Engineer: The site on our target, a YcfA-like protein, features an arginine on a helix near the C-terminus, among glutamates and leucines.

The target sequence is MSKILPLPAKKVVKALENIGFEQIRQKGSHLFLRHPDGRTTIVPMHPTEKIGSGMINKIIKDAKITRNEWIELINRLILF

The starting nanobody is QVQLVESGGALVQPGGSLRLSCAASGFLVRISNMRWYRQAPGKEREWVAGILALGGITSYEDSVEGRFTISRDDARNTVYLQMNSLKPEDTAVYYCTKTFTGDDDDGEYDYWGQGTQVTVSS

Computed backbone of the complex, before any changes:
Amino acid sequence: MSKILPLPAKKVVKALENIGFEQIRQKGSHLFLRHPDGRTTIVPMHPTEKIGSGMINKIIKDAKITRNEWIELINRLILF
Amino acid sequence: QVQLVESGGALVQPGGSLRLSCAASGFLVRISNMRWYRQAPGKEREWVAGILALGGITSYEDSVEGRFTISRDDARNTVYLQMNSLKPEDTAVYYCTKTFTGDDDDGEYDYWGQGTQVTVSS
């Protein structure tokens, strides 16, 4: 089973946008995103830091997707 | 590799029904924004219907709303277009598409199937 690796915030946001999340507002370093079906999540936006696997797991739970679905979203970005 | 295969197109009489299928491979439809387009002879491709990733929120072009239903079967990785009350103006090649926005790229990438012909004869 592949590990959830730390990722730049920009890549996490792009993956969420590719499944329909929209950037709503940013308060300090926290970017709030909302899916039209009502799901929400928050991404910490620190340009020089990667988002750790603990926070990514929280984002995955917020989005109600599986670990394998997340890995597919991220791999799709890398392959392009 | 991404592949989309449309099927179910046929010749039907006005008022008839058809169900189009779009079998997807190389990606998961549940986490993809999927759309149907159609192109009639001599016309530009036009958007028909869409289904958003996750919650499956659907949307329709005005002329088909109430007659067409987009849906998906996540277990079979397949998208459907149920077409009811068909009219001659629905005659077109129907395409299933997946839209993807790459890393840092502002552009969208569309993956298209080969299309399936629907003909509604008067």
């Amino acid at each position: 089973m592949s590990k959830i690796l730390p990722l730049p915030a920009k890549k996490v946001v792009k993956a969420l946008e590719n499944i329909g999340f929209e950037q709503i507002r940013q308060k300090g370093s926290h970017l709030f995103l909302r899916h039209p079906d009502g799901r929400t999540t928050i991404v910490p936006m620190h340009p020089t830091e990667k988002i750790g696997s603990g926070m990514i797991n929280k984002i995955i739970k917020d989005a109600k997707i599986t670990r394998n679905e997340w890995i597919e979203l991220i791999n799709r970005l890398i392959l392009f | 590799q991404v592949q989309l295969v449309e099927s179910g197109g046929a010749l039907v009489q006005p008022g008839g029904s058809l169900r189009l299928s779009c079998a997807a491979s190389g990606f998961l439809v549940r986490i993809s924004n999927m759309r149907w387009y159609r192109q009639a002879p001599g016309k530009e491709r036009e958007w028909v219907a869409g289904i958003l990733a996750l919650g499956g929120i659907t949307s329709y072009e005005d002329s088909v709303e109430g007659r067409f239903t987009i849906s998906r079967d996540d277990a079979r990785n397949t998208v459907y277009l149920q077409m009811n009350s068909l009219k001659p103006e629905d005659t077109a090649v129907y395409y299933c598409t997946k839209t993807f926005t790459g890393d840092d790229d502002d552009g969208e990438y569309d993956y298209w199937g080969q299309g399936t012909q629907v003909t509604v004869s008067s």

How do they meet?

Analyst: Every structure here is computed, and every binding outcome is inferred from those models rather than measured. That arginine is target Arg76. The binder's CDR1 lies along its helix at Glu69, Glu72 and Leu73. CDR2 covers target Ile19 and His35 through Asp37, while CDR3 reaches target Lys10, Lys11, Asn18, Arg76 and Phe80. Each mutant is built on and compared with the incumbent, the best design so far.

Engineer: What's the predicted effect of F27W/L54V/Y111N on binding?

Analyst: Strongly negative, with no reliable placement on the target. In the incumbent, binder Leu54 nestles among target Ile19, His35, Arg39 and Ile65, binder Tyr111 meets target Phe80, and binder Phe27 grazes the helix. Valine and asparagine may give up useful packing, but the three effects can't be separated.

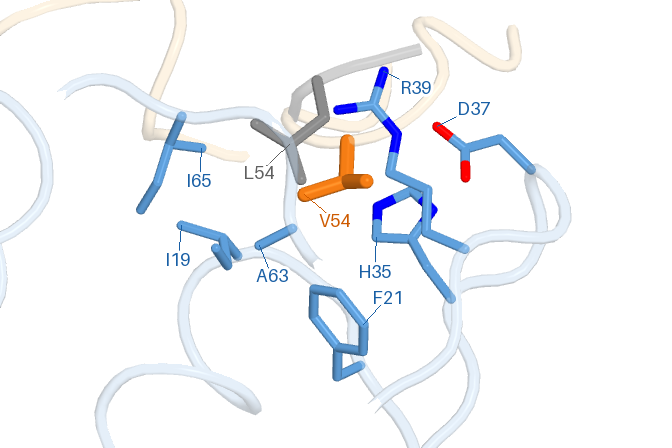
L54V is overlaid on the incumbent's pose near target Ile19, His35 and Ile65, with the old side chain gray, the new one orange and target residues blue. Here and below, any dashes link polar atoms that lie close in one sampled model; the description keeps to bonds found in a majority of the models.

Engineer: What does G26K/G55N/G102D do to modelled affinity?

Analyst: It reduces it sharply, and the pose becomes uncertain. Binder Gly55 has a backbone hydrogen bond to target Asp37 in the incumbent, while the other two glycines only brush the target. Adding side chains could crowd the interface or restrict the loops.

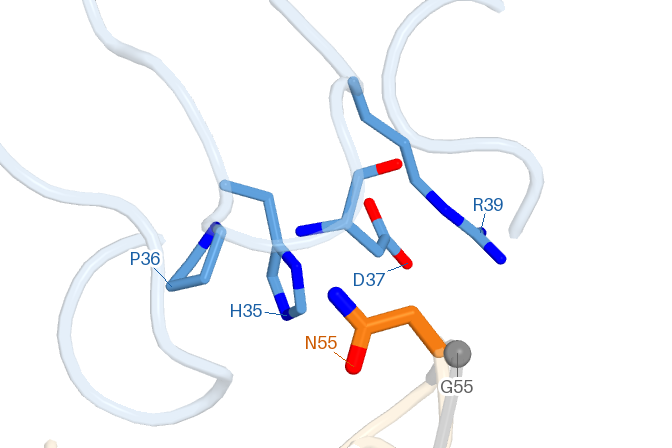
G55N is overlaid on the incumbent's pose beside target Pro36, Asp37 and Arg39.

Engineer: Give a verdict on I31P: tighter, looser or the same?

Analyst: Much looser, by prediction. Ile31 in CDR1 rests against target Glu69, Glu72 and Leu73, and the mutant finds no convincing position. Proline has less reach and constrains the backbone, and either could spoil that fit.

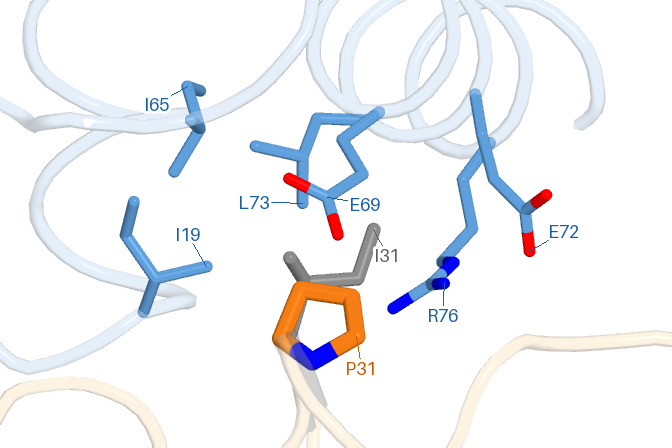
I31P is overlaid on the incumbent's pose against target Glu69, Glu72 and Leu73.

Engineer: Tell me whether S32N affects binding.

Analyst: It seems to: predicted binding weakens. Ser32 in CDR1 only skims target Arg76, yet asparagine leaves the docking uncertain. Space may be tight, though so light a contact doesn't settle the cause.

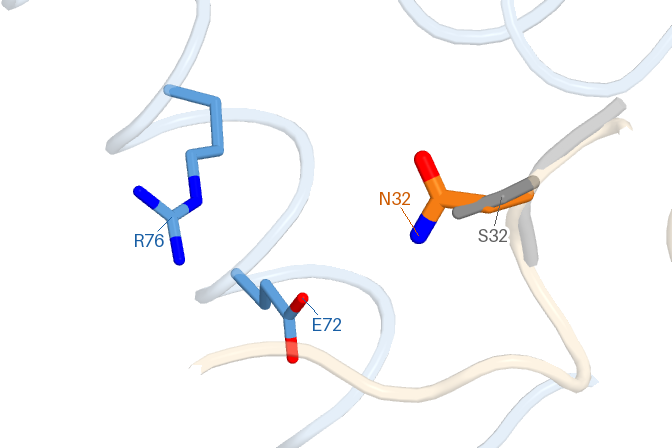
S32N is shown with target Glu72 and Arg76.

Engineer: Which direction does computed affinity move with L28T/G55L/T101V?

Analyst: Downward. Binder Thr28 trades packing for hydrogen bonds with target Glu72, and binder Val101 keeps threonine's contacts with target Lys14 and Asn18. Binder Leu55 touches target Asp37 but lacks glycine's backbone bond, and neighbouring Leu54 loses target Ile19 and Ile65. A disturbed CDR2 is a plausible cause.

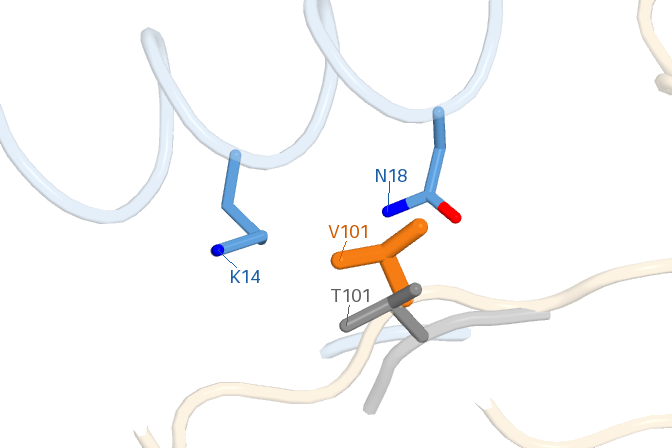
T101V is shown with target Lys14 and Asn18.

Engineer: What happens to binding in the F27D/L28N/R30D mutant?

Analyst: It's expected to fall steeply, and no dependable complex emerges. The incumbent's Arg30 forms a salt bridge with target Glu69 and hydrogen-bonds to the backbone of target Lys64. This mutant removes that arginine and two hydrophobic side chains, and its aspartates may repel target Glu69 and Glu72.

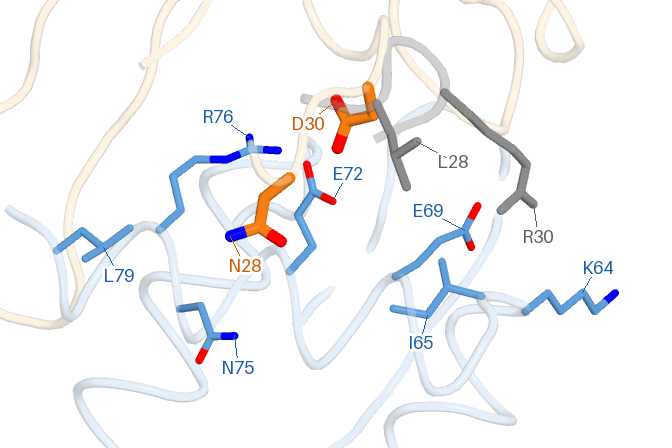
R30D and L28N are overlaid on the incumbent's pose near target Lys64, Glu69 and Glu72.

Engineer: What's the predicted effect of L52D?

Analyst: Negative. Leu52 in CDR2 lies against target Gly20, His35 and Pro36, whereas aspartate holds no lasting contact, probably because a charge suits that patch poorly. Farther off, CDR3 loses packing against target Lys14, Leu77 and Phe80.

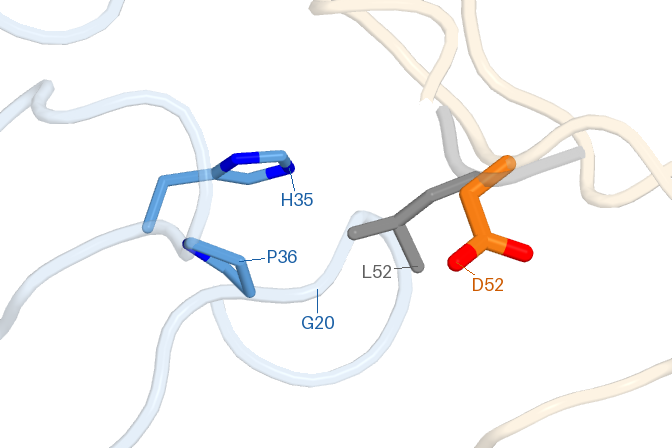
L52D is shown with target Gly20, His35 and Pro36.

Engineer: What does R30F do to affinity?

Analyst: It greatly reduces it in the model, leaving no trustworthy pose. Phenylalanine can't reproduce the arginine's bonds to target Glu69 and Lys64. Those apparently outweigh any repulsion between binder Arg30 and nearby target Arg39.

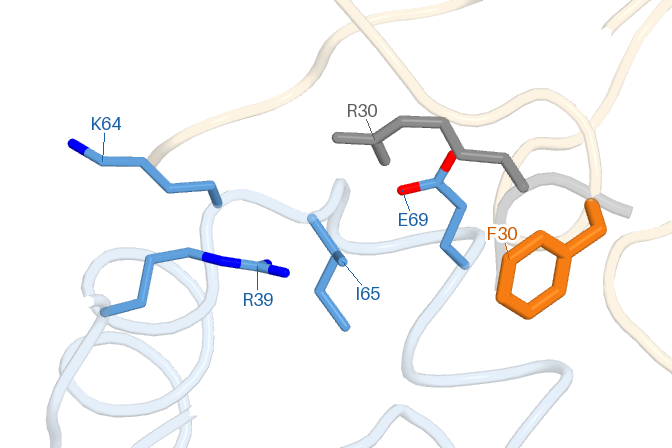
R30F is shown with target Arg39, Lys64 and Glu69.

Engineer: Is I31V tighter, looser or the same?

Analyst: Far looser, as computed, with the binder's position unresolved. Valine keeps isoleucine's branching and hydrophobicity but is one carbon smaller. That suggests the fit against target Glu69, Glu72 and Leu73 depends on exact shape.

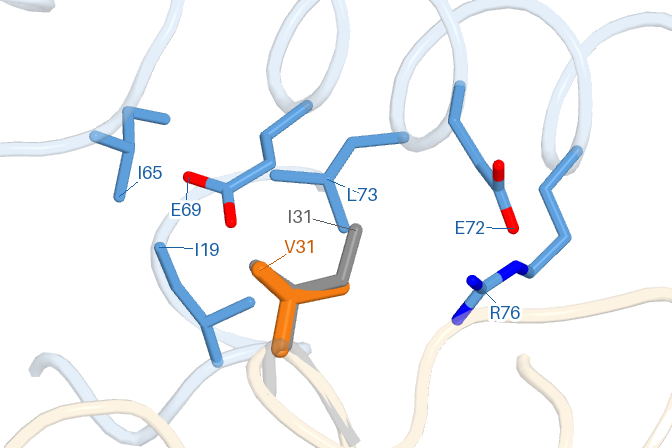
I31V is overlaid on the incumbent's pose near target Ile19, Glu69 and Leu73.

Engineer: Does L28F/G55E/D103E affect binding?

Analyst: It appears to: modelled binding weakens. Each new side chain adds contacts: binder Phe28 with target Asn68 and Glu69, binder Glu55 through a salt bridge to target Arg39, and binder Glu103 with target Leu77. But Glu55 also sits near the like charge of target Asp37, and binder Ile31, Leu52 and Leu54 each lose some packing, which may cost more than the additions supply.

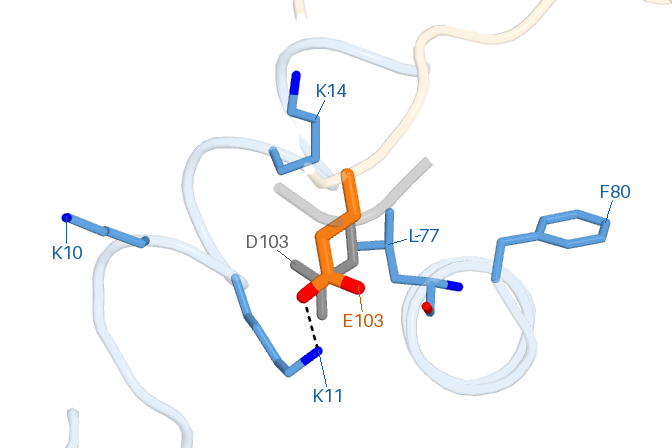
D103E is shown with target Lys11, Lys14 and Leu77.

Engineer: Which way does affinity move with A53P?

Analyst: Upward, by prediction, so this becomes the incumbent. Pro53 in CDR2 keeps alanine's packing against target Ile19 and its backbone bond to target His35. Binder Leu28 gains target Glu69, while binder Leu52 loses His35. Those contacts hardly explain the gain, but proline may steady the loop in its bound shape.

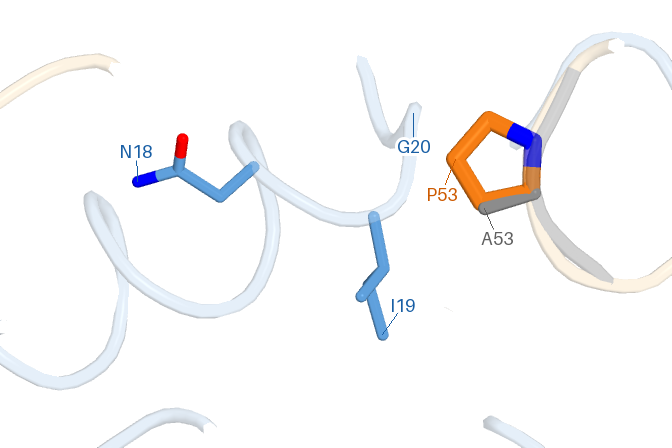
A53P is shown with target Asn18, Ile19 and Gly20.

Engineer: What happens to binding with I31S?

Analyst: It's predicted to drop a long way, with no credible docking. Binder Ile31 now touches target Ile19 as well as Glu69, Glu72 and Leu73. Small, polar serine would presumably leave that space unfilled.

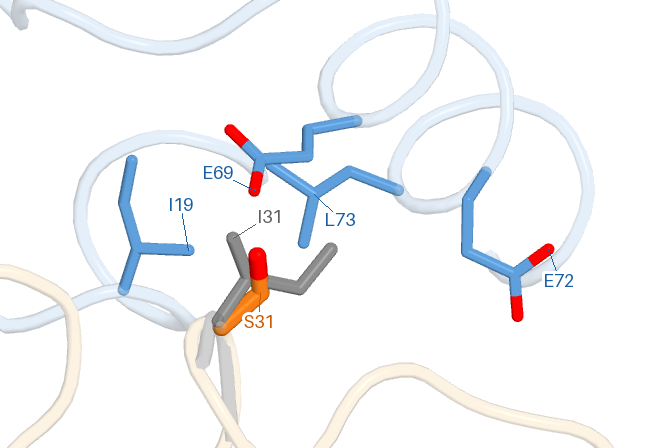
I31S is overlaid on the incumbent's pose near target Ile19, Glu72 and Leu73.

Engineer: What's the computed effect of L28W?

Analyst: Neutral, so the incumbent stays. Tryptophan in CDR1 keeps leucine's contacts with target Glu69 and Glu72 and adds Asn68, while binder Arg30 loses its packing against Glu69. Extra bulk seems tolerated here but unrewarded.

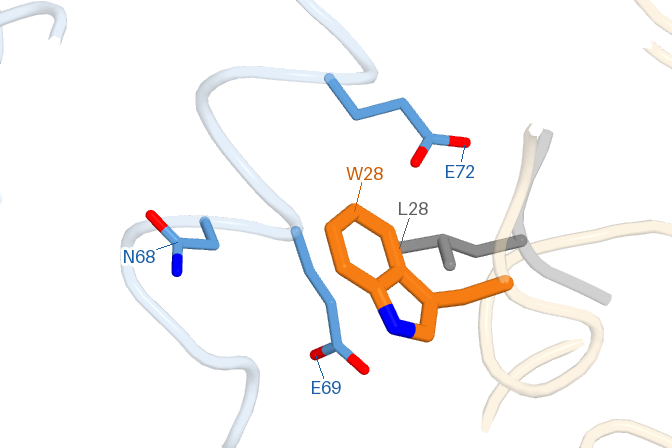
L28W is shown with target Asn68, Glu69 and Glu72.

Engineer: What does L28T do to predicted affinity?

Analyst: It raises it, and the substitution is kept. Threonine replaces packing with side-chain and backbone hydrogen bonds to target Glu72. Binder Ser32 gains a hydrogen bond to target Arg76, though binder Arg30 loses packing against target Glu69. A small hydroxyl seems to suit the glutamate, hinting that the trouble in L28T/G55L/T101V lies with the other substitutions.

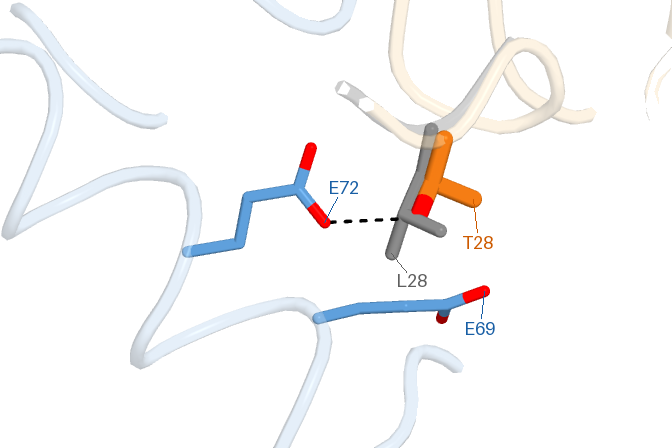
L28T is shown with target Glu69 and Glu72.

Engineer: What's your verdict on L52M/K98W/G102Q?

Analyst: Much tighter in the model, making it the new incumbent. Binder Met52 touches target Pro36, as leucine does. In CDR3, Trp98 lies against target Arg76, replacing a like-charged lysine with an aromatic ring, generally a good partner for arginine. Binder Gln102 hydrogen-bonds to the backbone of target Arg76 and Phe80 and contacts Leu77 and Phe80, while binder Phe100 loses target Asn18 and Leu77. This mutant alone can't apportion the credit.

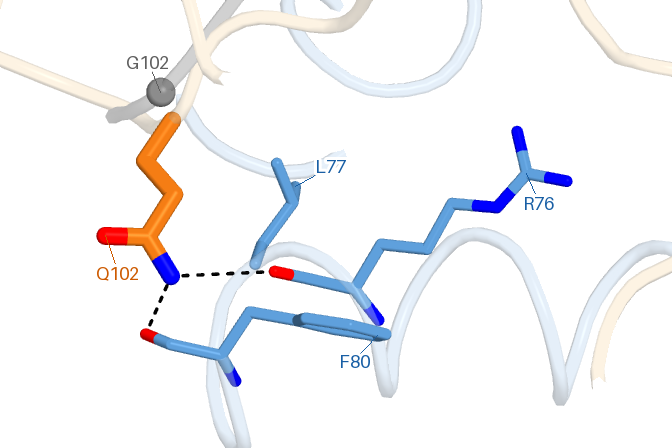
G102Q is shown with target Arg76, Leu77 and Phe80.

Engineer: Tell me whether P53Y/G55M/F100E changes binding.

Analyst: It seems to: computed binding weakens severely, and no clear pose remains. Bulky residues replace binder Pro53 and Gly55, where the CDR2 backbone bonds to target His35 and Asp37. Glutamate also removes the ring that binder Phe100 sets against target Arg76 and Phe80. Any of these could be responsible.

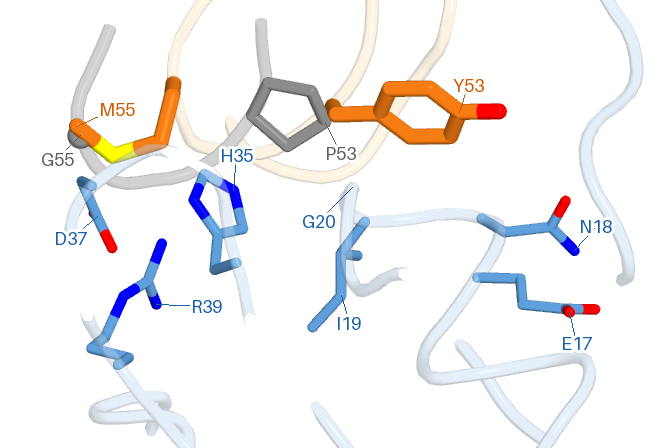
P53Y and G55M are shown with target Ile19, His35 and Asp37.

Engineer: Where does affinity go with I31Y/S32N/W98Y?

Analyst: Far downward, by prediction, without a settled complex. All three original binder residues touch target Arg76. Tyrosine may overfill the space Ile31 occupies, and S32N is already unfavorable alone in the starting design. The share due to W98Y is unknown.

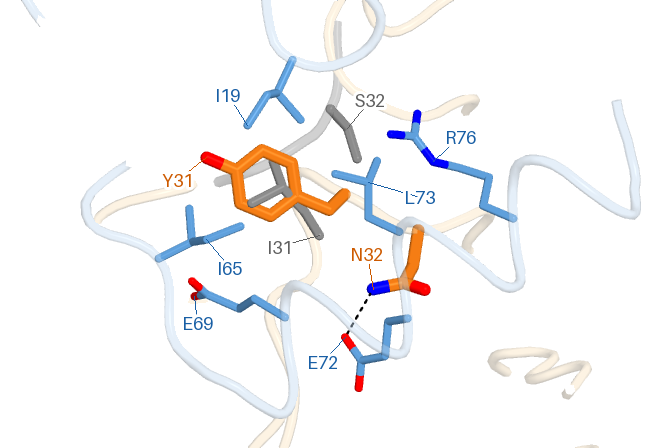
I31Y and S32N are shown with target Glu72, Leu73 and Arg76.

Engineer: What happens to binding in the Q102G mutant?

Analyst: It's expected to stay about level, so the incumbent keeps Gln102. Glycine gives up the hydrogen bonds to target Arg76 and Phe80 and merely grazes Lys14 and Leu77. The gain from L52M/K98W/G102Q therefore probably comes from the other two substitutions. Chemistry points to K98W, but no mutant isolates it.

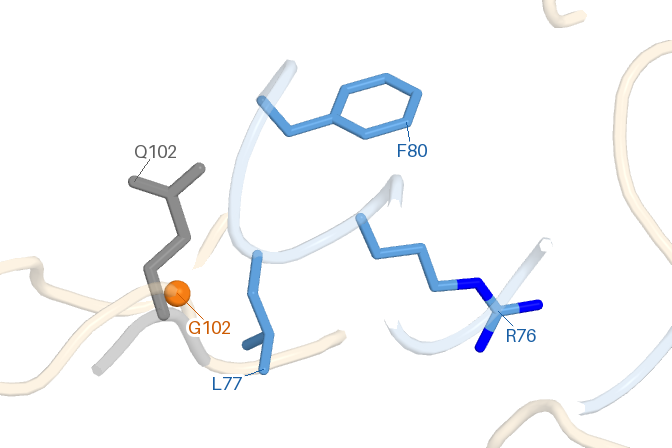
Q102G is shown with target Arg76, Leu77 and Phe80.

Engineer: Which design ranks best overall?

Analyst: The one carrying L28T/L52M/A53P/K98W/G102Q, which has a confidently modelled interface and is predicted to bind far better than the start.

Its sequence is QVQLVESGGALVQPGGSLRLSCAASGFTVRISNMRWYRQAPGKEREWVAGIMPLGGITSYEDSVEGRFTISRDDARNTVYLQMNSLKPEDTAVYYCTWTFTQDDDDGEYDYWGQGTQVTVSS

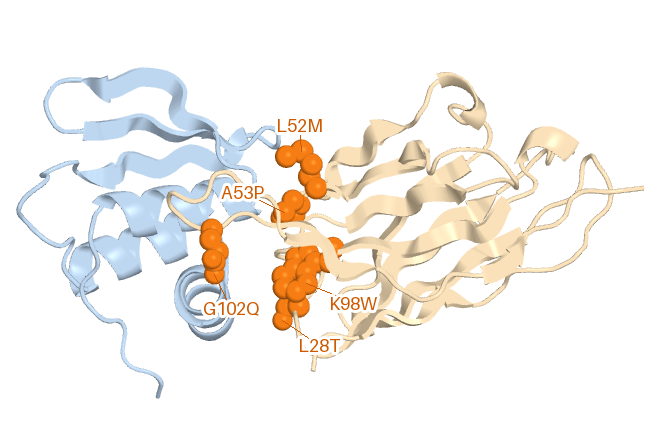
The final complex shows the target in pale blue and the binder in pale orange, with side chains that differ from the start as orange spheres.

Engineer: What does this target want from a binder?

Analyst: In CDR1, the predictions favor isoleucine at 31, fitted between target Ile19 and the helix bearing Leu73, and arginine at 30 to pair with target Glu69. They also favor small hydroxyl side chains at 28 and 32, bonding to target Glu72 and Arg76.

In CDR2, they favor proline at 53 and a nonpolar residue at 52 against target Pro36. Binder Leu54 and Gly55 look worth keeping, as do the CDR3 aromatics at 98, 100 and 111 around target Arg76 and Phe80, though that evidence comes from combined substitutions. Binder position 102 accepts glutamine or glycine.

They argue against reshaping binder Ile31, even to valine, replacing Arg30, or putting asparagine at 32 or aspartate at 52. Extra contacts alone, like those of binder Trp28 or Gln102, need not improve predicted binding.